# Side-chain swaps in a minibinder against a luciferase-like protein

The target is a luciferase-like domain-containing protein from Actinomycetota.

Target sequence: MTDAVSLKPDLGRFGVWTGGPIPRELAAEIEKLGYRALWVGGSPAAELDFVEPILEATETLQVATGIVNIWTAPARTVAQSFHRIEKAYPGRFVLGLGVGHPEATEEYAKPYEAMVTYLDVLDEATVPTSRRVLAALGPRMLQLAAQRSAGAHPYLTTPQHTGQARNRIGPSVFLAPEHKVVLDTDAAAAREIGRQTIGFYLRLRNYVNNWKQLGFTDDDIAEPGSDELIDAMVAHGTAEQVADALREHLDRGADHVAIQVLGGRERLLPTLAELAGPLGLGSGG

Starting binder sequence: MSEEDEVYNFQMQLAEIIQAFDHSEEEFLEELKKEAKKLNKEFGKVIKNDKELMKEEEEIQELIPKNLAKALALIHQLMLKHYNKKGF

The two are predicted to dock like this:
Amino acid sequence: MTDAVSLKPDLGRFGVWTGGPIPRELAAEIEKLGYRALWVGGSPAAELDFVEPILEATETLQVATGIVNIWTAPARTVAQSFHRIEKAYPGRFVLGLGVGHPEATEEYAKPYEAMVTYLDVLDEATVPTSRRVLAALGPRMLQLAAQRSAGAHPYLTTPQHTGQARNRIGPSVFLAPEHKVVLDTDAAAAREIGRQTIGFYLRLRNYVNNWKQLGFTDDDIAEPGSDELIDAMVAHGTAEQVADALREHLDRGADHVAIQVLGGRERLLPTLAELAGPLGLGSGG
Amino acid sequence: MSEEDEVYNFQMQLAEIIQAFDHSEEEFLEELKKEAKKLNKEFGKVIKNDKELMKEEEEIQELIPKNLAKALALIHQLMLKHYNKKGF
Repeated sequence: MTDAVSLKPDLGRFGVWTGGPIPRELAAEIEKLGYRALWVGGSPAAELDFVEPILEATETLQVATGIVNIWTAPARTVAQSFHRIEKAYPGRFVLGLGVGHPEATEEYAKPYEAMVTYLDVLDEATVPTSRRVLAALGPRMLQLAAQRSAGAHPYLTTPQHTGQARNRIGPSVFLAPEHKVVLDTDAAAAREIGRQTIGFYLRLRNYVNNWKQLGFTDDDIAEPGSDELIDAMVAHGTAEQVADALREHLDRGADHVAIQVLGGRERLLPTLAELAGPLGLGSGG
Repeated sequence: MSEEDEVYNFQMQLAEIIQAFDHSEEEFLEELKKEAKKLNKEFGKVIKNDKELMKEEEEIQELIPKNLAKALALIHQLMLKHYNKKGF
């Protein structure tokens, strides 16, 4: 069936992921480089008070959460925040949602059921399906993202997984993986930076199981992670090599790639500036 | 390194702990608590001259073993309070 109306958020092909709110001037610099979206991670508070200052300081930049934790950010408060932001800046905010560990509550529910309940509240509060995305890696959560949101925002995966996700959710669902980069042609140095980030996840069953299903061996996932695993999770090299790696997600069916620059704040703008040309971004574009 | 740059780097480290926590099994919770304690303590060095924020840092430090999810959210808020007080 071919739908005449796209429900996909219009975020351009490339955006930037940060671990928390950034200064509005930095967001404006990112926009000037041609990036169309800023994904703010770190499970921000339900009030989302950081959003309007960024939107005020930018012309067309989209802001998304990557992501709000459904255990710590009450759905009704988040819905109120969404509508506040939408009234002030129509069409410029996307609500990214993820499951977290349930320790913040007295009662535990399975992640899938918890997300369904959360989405029911957002529906009652009239937050549009087209304006929310889910952090989703496995088949069940990907299916839920396709049914109850605009789509999926997966982390720590590969263009191979992007292709699998696209096949599972179909052509009309938004697919926006995050991918980590280190713009550095010294492979050993880049891999060391990558291992500082990836090494943390080598002990987490859900990431390890996904990597095994993608074909990584026990040797690949043994600490500190093989060069093959690190290279798959963290794009490094010349600006052209990094851009090619990011575009592979698009080639495999992503609509958008959220770029996380590793290696500290000092690398952020230089990396994004060097990548803008190879990624086909331009000022005013 | 400026204080604004330091806060950014702390936020990125916190986000990695939060992302790992969001997808972890119970068996890795103790390691994540250790990482959260280390991060919060290091951030305490940034805010050492702010008596109110240091009181919050100490309360968070005590909370981490009891309720990691809430502690992580409060660390994020602590960083934002510092950021806003500096007018960044």

All structures and binding effects here are computed rather than measured, and they may be mistaken.

## Trial 1: I18R

Problem: Each trial is compared with the reference, the best design so far, which is initially the starting binder. Is I18R bad news for predicted binding?

Solution: Yes, the variant is predicted to bind worse. The binder's I18, in helix 1, rests against G42 in a target loop, whereas the arginine variant has no reliably modelled position on the target. Glycine offers only backbone, so a long, charged side chain probably fits poorly here. I18 stays.

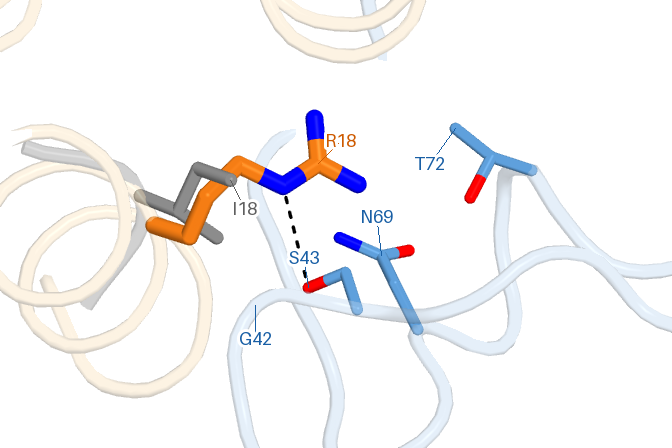
I18R beside target G42, S43, N69 and T72, with the old side chain in gray, the new one in orange and target residues in blue. The close-ups each come from a single predicted structure, whose polar contacts are dashed; the text goes by what most predictions agree on, which may be fewer bonds.

## Trial 2: K70L

Problem: Predict the consequence of K70L for target engagement.

Solution: Engagement is expected to be stronger. Neither lysine nor leucine at this helix 4 position keeps a consistent contact with the target, and the binder's H76 loses its contact with target P44, so the contacts do not explain the gain. Leucine may help by steadying the helix. K70L enters the reference.

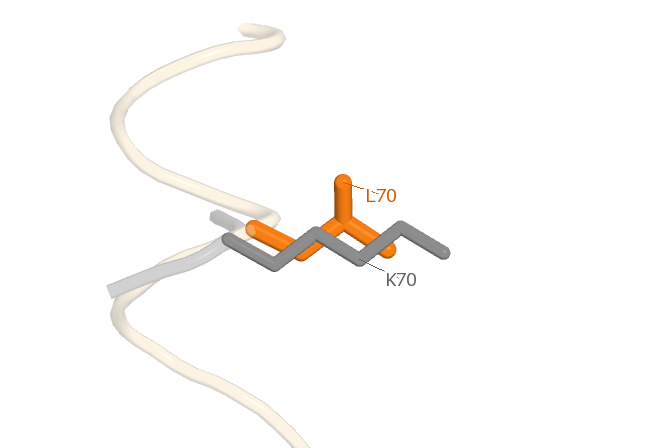
K70L, with no target residue near enough to be drawn.

## Trial 3: Y8D+M12L

Problem: A colleague expects Y8D+M12L to bind more poorly than the reference. Does the prediction agree?

Solution: Yes, predicted binding is far poorer. In the reference, the binder's Y8 lies against target T18, I22, R265 and L268, while M12, one turn along helix 1, meets target W17, T18 and Q260. The variant yields no dependable complex. Trading an aromatic ring for a small charged group probably sacrifices nonpolar packing, and branched leucine may not reach where methionine does, but the two effects cannot be separated. Neither swap is kept.

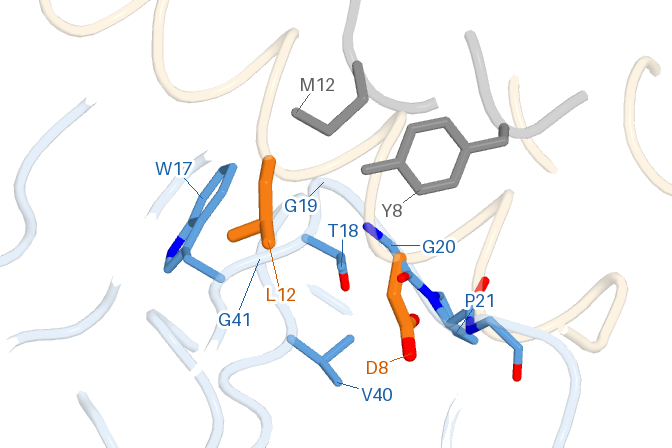
Y8D+M12L laid onto the earlier design's pose, with target W17, T18, G19, G20, P21, I22, V40 and G41.

## Trial 4: I18V

Problem: Does I18V favor binding or disfavor it?

Solution: It disfavors binding in the model. The binder's I18 sits against target G42 and S43, which valine, one carbon smaller, only grazes. Elsewhere, binder H76 regains target P44, while binder L32 loses target F200. Nonpolar character alone seems insufficient at position 18, where reach also appears to matter. I18 stays.

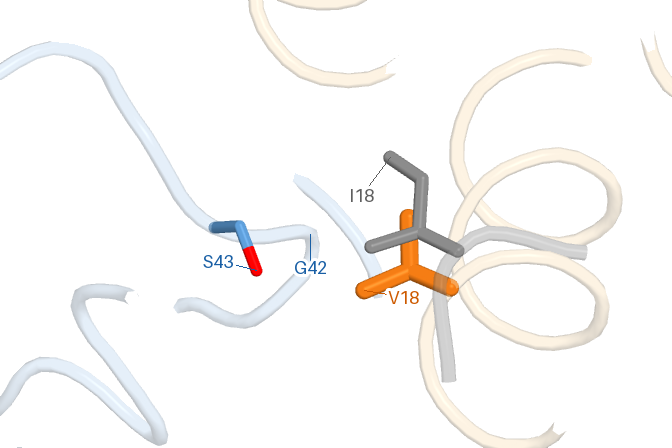
I18V next to target G42 and S43.

## Trial 5: N9D+A20Y

Problem: Does N9D+A20Y make this a better or a worse binder?

Solution: It makes a far worse one, by prediction. Like N9, the binder's D9 hydrogen-bonds to the backbone of target R265, but it brings a negative charge close to target E266. Further along helix 1, A20 touches target F200, and tyrosine extends that contact to R203 and L204. Charge repulsion, awkward bulk or both could be responsible. The reference is unchanged.

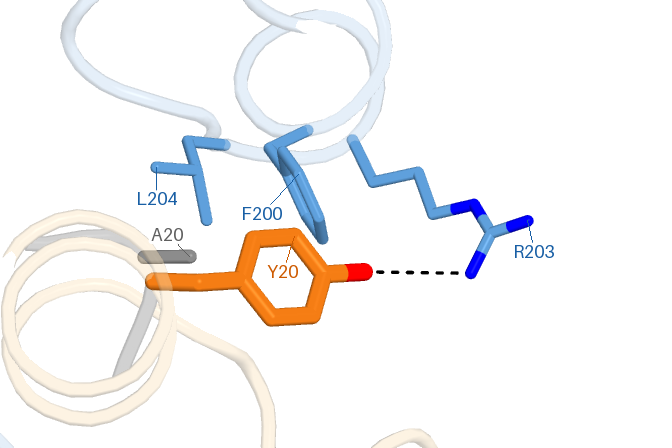
A20Y with target F200, R203 and L204.

## Trial 6: Y8Q

Problem: Is Y8Q bad news for binding?

Solution: Yes, computed binding is much worse. The binder's Y8 ring spans target T18, I22, R265 and L268, and with glutamine the model finds no convincing placement for the binder. Because glutamine is uncharged, losing the broad aromatic surface appears sufficient to do the damage. Y8 is retained.

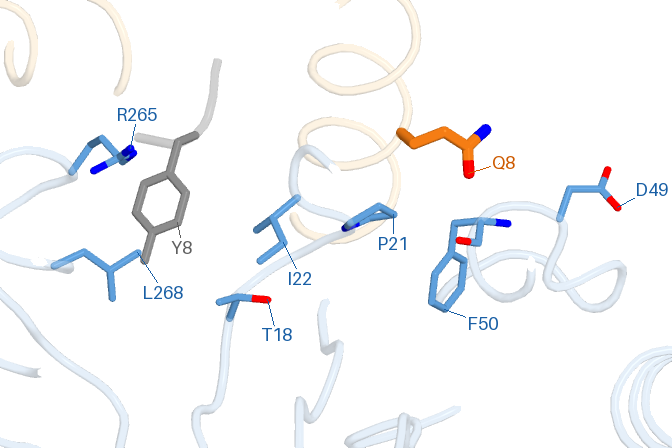
Y8Q laid onto the earlier design's pose, with target T18, P21, I22, D49, F50, R265 and L268.

## Trial 7: M12F+D22T

Problem: What do you predict M12F+D22T does to target engagement?

Solution: Predicted engagement is far weaker. Compared with methionine, the binder's F12 keeps target Q260 and reaches L262, but gives up W17 and T18. The binder's D22, late in helix 1, hydrogen-bonds to target N69, touches G100 and shares a backbone hydrogen bond with H101, whereas threonine merely brushes all three. New contacts from binder H76 and Y83 do not compensate. A rigid ring may suit position 12 less than flexible methionine, though either swap could cause the drop. Both are discarded.

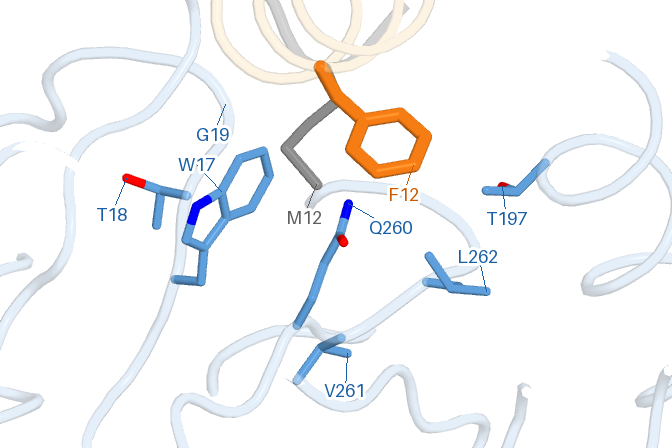
M12F among target W17, T18, G19, T197, Q260, V261 and L262.

## Trial 8: F28D

Problem: A colleague expects F28D to bind more poorly than the reference. Is that what the model says?

Solution: No, it is predicted to bind far more strongly. The binder's F28, in helix 2, leans on target R203 and L204. Aspartate instead lies against L204 and R205 and hydrogen-bonds to the backbones of R205 and N206. A short carboxylate is a good partner for backbone NH groups, and the nearby arginines probably welcome its charge. Binder Q19, F21 and E25 also gain contacts with target Y207, G100 and N206, respectively, although binder Y83 leaves target P23. F28D joins K70L in the reference.

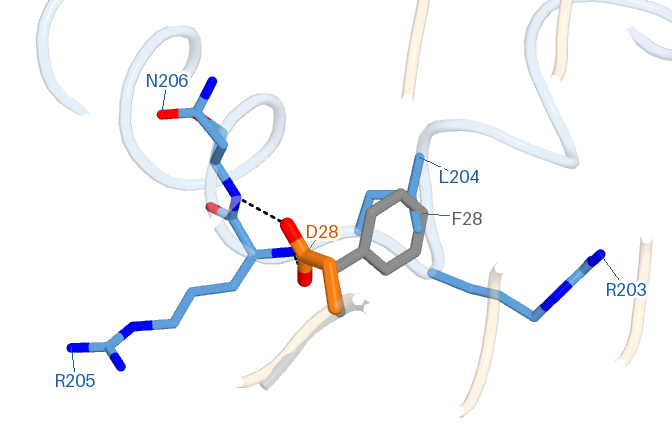
F28D with target R203, L204, R205 and N206, the old binder laid onto the new pose.

## Trial 9: Q19M

Problem: Does Q19M favor binding or disfavor it?

Solution: Neither, it seems, as predicted binding is about the same. Both residues at this helix 1 position touch target Y155 and hydrogen-bond through their backbone to target Y207. Methionine adds a contact with target W17, but the binder's E27 loses its salt bridge to target R205, and these changes may offset each other. The reference keeps Q19.

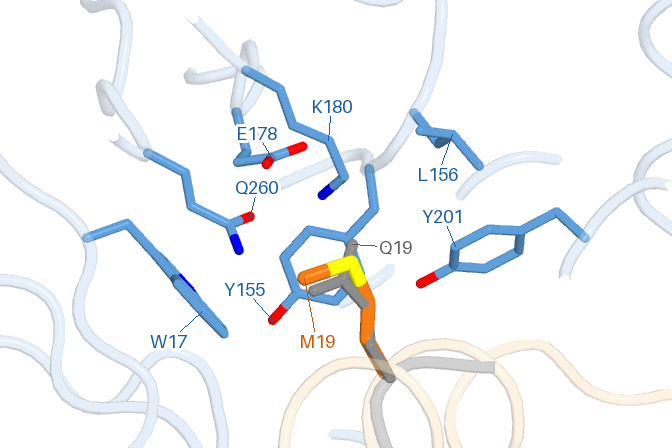
Q19M among target W17, Y155, L156, E178, K180, Y201 and Q260.

## Trial 10: Y8E

Problem: Assess whether Y8E gives a better or a worse binder.

Solution: The model gives a far worse binder. The binder's Y8 now nestles against target I22, R265 and L268. Glutamate loses that packing and sits near the similarly charged target E266. Its neighbors suffer too: binder D5 and N9 lose contacts with target R265, and binder M12 parts from target W17. As with glutamine, the missing ring is the likely cause, perhaps compounded by repulsion. Y8 stays.

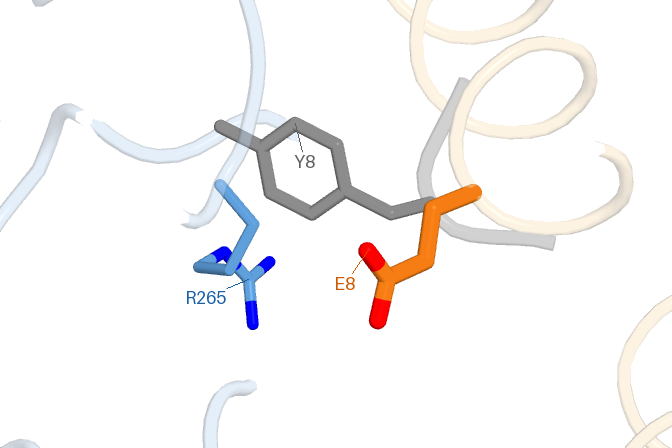
Y8E with target R265, the old binder laid onto the new pose.

## Trial 11: D28W

Problem: Would D28W be bad news for binding?

Solution: Yes, predicted binding falls steeply. The binder's D28 touches target L204 and R205 and bonds to the backbone at R205 and N206, whereas tryptophan simply rests on R203. Binder E16 also loses its salt bridge to target K180, and binder D22 and E26 lose contacts with target G100 and H101, though binder Q11 gains a hydrogen bond to target P21. With both aromatic residues faring much worse than aspartate, this site appears to prefer a small hydrogen-bond acceptor. D28 stays.

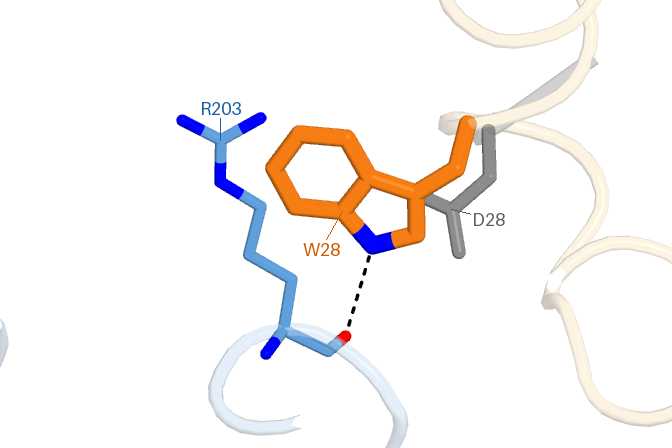
D28W with target R203, the old binder laid onto the new pose.

## Trial 12: E27D

Problem: Predict how E27D affects target engagement.

Solution: Little or no change is expected. The binder's E27, in helix 2, forms a salt bridge with target R205. The shorter aspartate touches target H101 instead and holds R205 through a backbone hydrogen bond. Elsewhere, the binder gains contacts with target Y155, G66 and N69 and loses some with N206 and Y207, apparently an even trade. E27 stays.

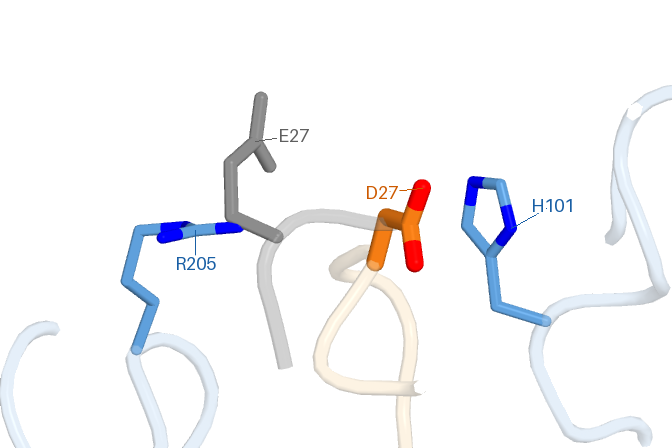
E27D with target H101 and R205.

## Trial 13: Q19M+D22A

Problem: A colleague expects Q19M+D22A to bind more poorly than the reference. What is your opinion?

Solution: It is predicted to bind more strongly. The binder's M19 again adds target W17 to the contacts that glutamine makes. Binder A22 gives up aspartate's contact with target I67 and its hydrogen bond to N69, but keeps the backbone bond with G100. Binder E16 settles against target Y155 and Y201 and hydrogen-bonds to Y155, while binder D28 and H76 lose their bonds to target N206 and G42.

Q19M alone makes little difference on this same reference, so the gain presumably comes from D22A or from the pairing. Alanine may avoid the cost of partly burying a charge. Both swaps enter the reference.

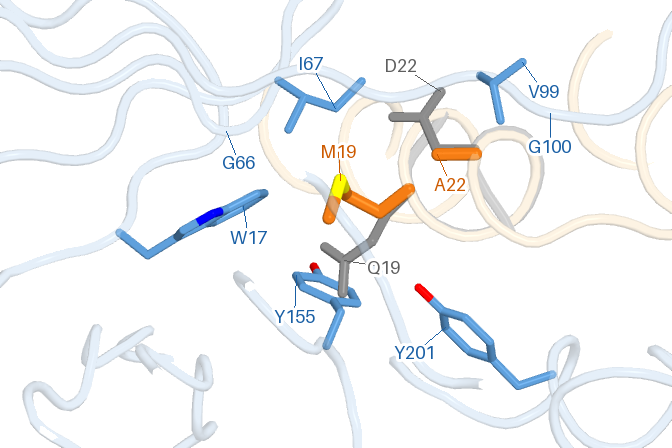
Q19M+D22A among target W17, G66, I67, V99, G100, Y155 and Y201.

## Trial 14: L70Y

Problem: Is binding favored or disfavored by L70Y?

Solution: Neither, as computed binding stays comparable. Leucine and tyrosine at this helix 4 position both only skim target T72, which suggests a peripheral site with room for either shape. L70 stays.

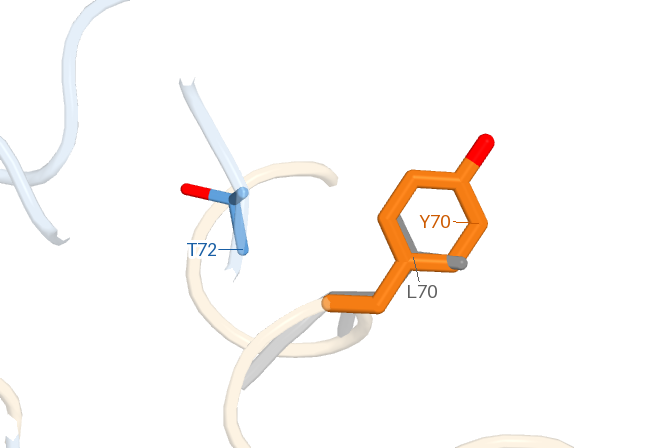
L70Y near target T72.

## Trial 15: I18E+E27I

Problem: Would I18E+E27I turn this design into a better or a worse binder?

Solution: A much worse one is predicted. The binder's E18 keeps isoleucine's contacts with target G42 and S43 and adds a hydrogen bond to the S43 backbone. Binder I27 touches target H101 in place of glutamate's salt bridge to R205. Binder I17 and A22 gain contacts, but E16 loses packing against target Y155 and F200, and F21 against target W71. Burying a charge at position 18 may cost more than the new bond repays, although E27I could also contribute. Neither swap is kept.

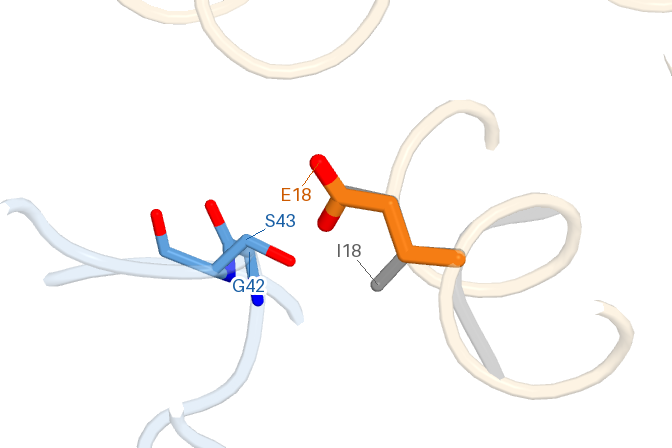
I18E beside target G42 and S43.

## Trial 16: A20W

Problem: Is A20W bad news for binding?

Solution: Yes, modelled binding is far weaker. The binder's A20 fits against target F200 and Y201. Tryptophan keeps both, reaches L204 and hydrogen-bonds to Y201, and binder D5, L29 and E31 gain contacts as well. However, binder E16 loses its packing against target Y155, F200 and Y201. The large ring probably props this part of helix 1 away from the target, a reading that also fits N9D+A20Y. A20 stays.

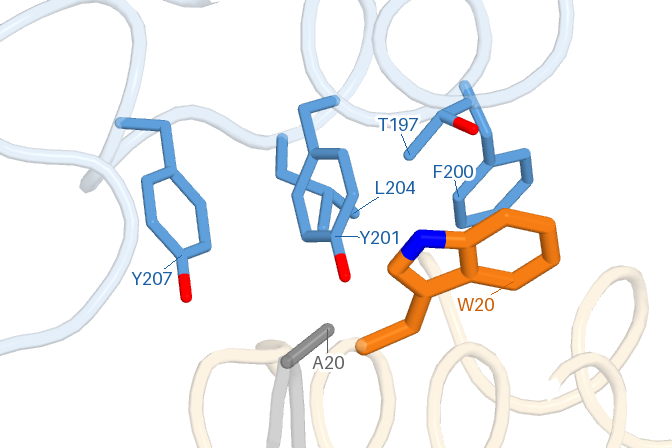
A20W among target T197, F200, Y201, L204 and Y207.

## Q19M+D22A+F28D+K70L

The best design overall is the reference from trial 13, which carries these four swaps and is predicted to bind far better than the starting binder.

Final sequence: MSEEDEVYNFQMQLAEIIMAFAHSEEEDLEELKKEAKKLNKEFGKVIKNDKELMKEEEEIQELIPKNLALALALIHQLMLKHYNKKGF

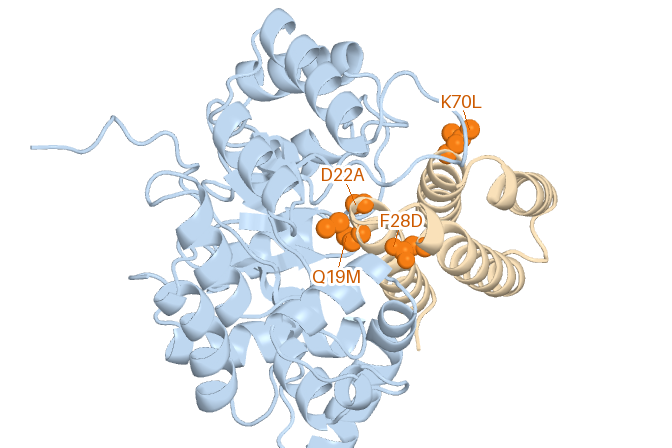
The whole final complex, with the target in pale blue, the binder in pale orange and side chains that differ from the start as orange spheres.

The predictions favor a binder whose helix 1 carries much of the interface: aromatic Y8 against target R265 and L268, flexible M12 against target W17 and T18, and nonpolar I18, long enough to meet target G42 and S43. Position 20 does best as a small alanine, seemingly allowing binder E16, itself never swapped, to sit among target Y155, K180 and Y201. Binder M19 and A22 are favored as a pair.

On helix 2, the clearest preference is for aspartate at position 28, bonding to the target backbone at R205, while position 27 accepts either acidic residue. On helix 4, leucine and tyrosine serve similarly at position 70, and leucine outperforms lysine.

The predictions argue against replacing the ring at position 8 with an acid or amide, shortening or charging position 18, and placing bulky aromatics at 20 or 28. Acidic side chains near target E266 also look risky, though that effect is never isolated. Added contacts at one position are worth judging against what the rest of the interface loses.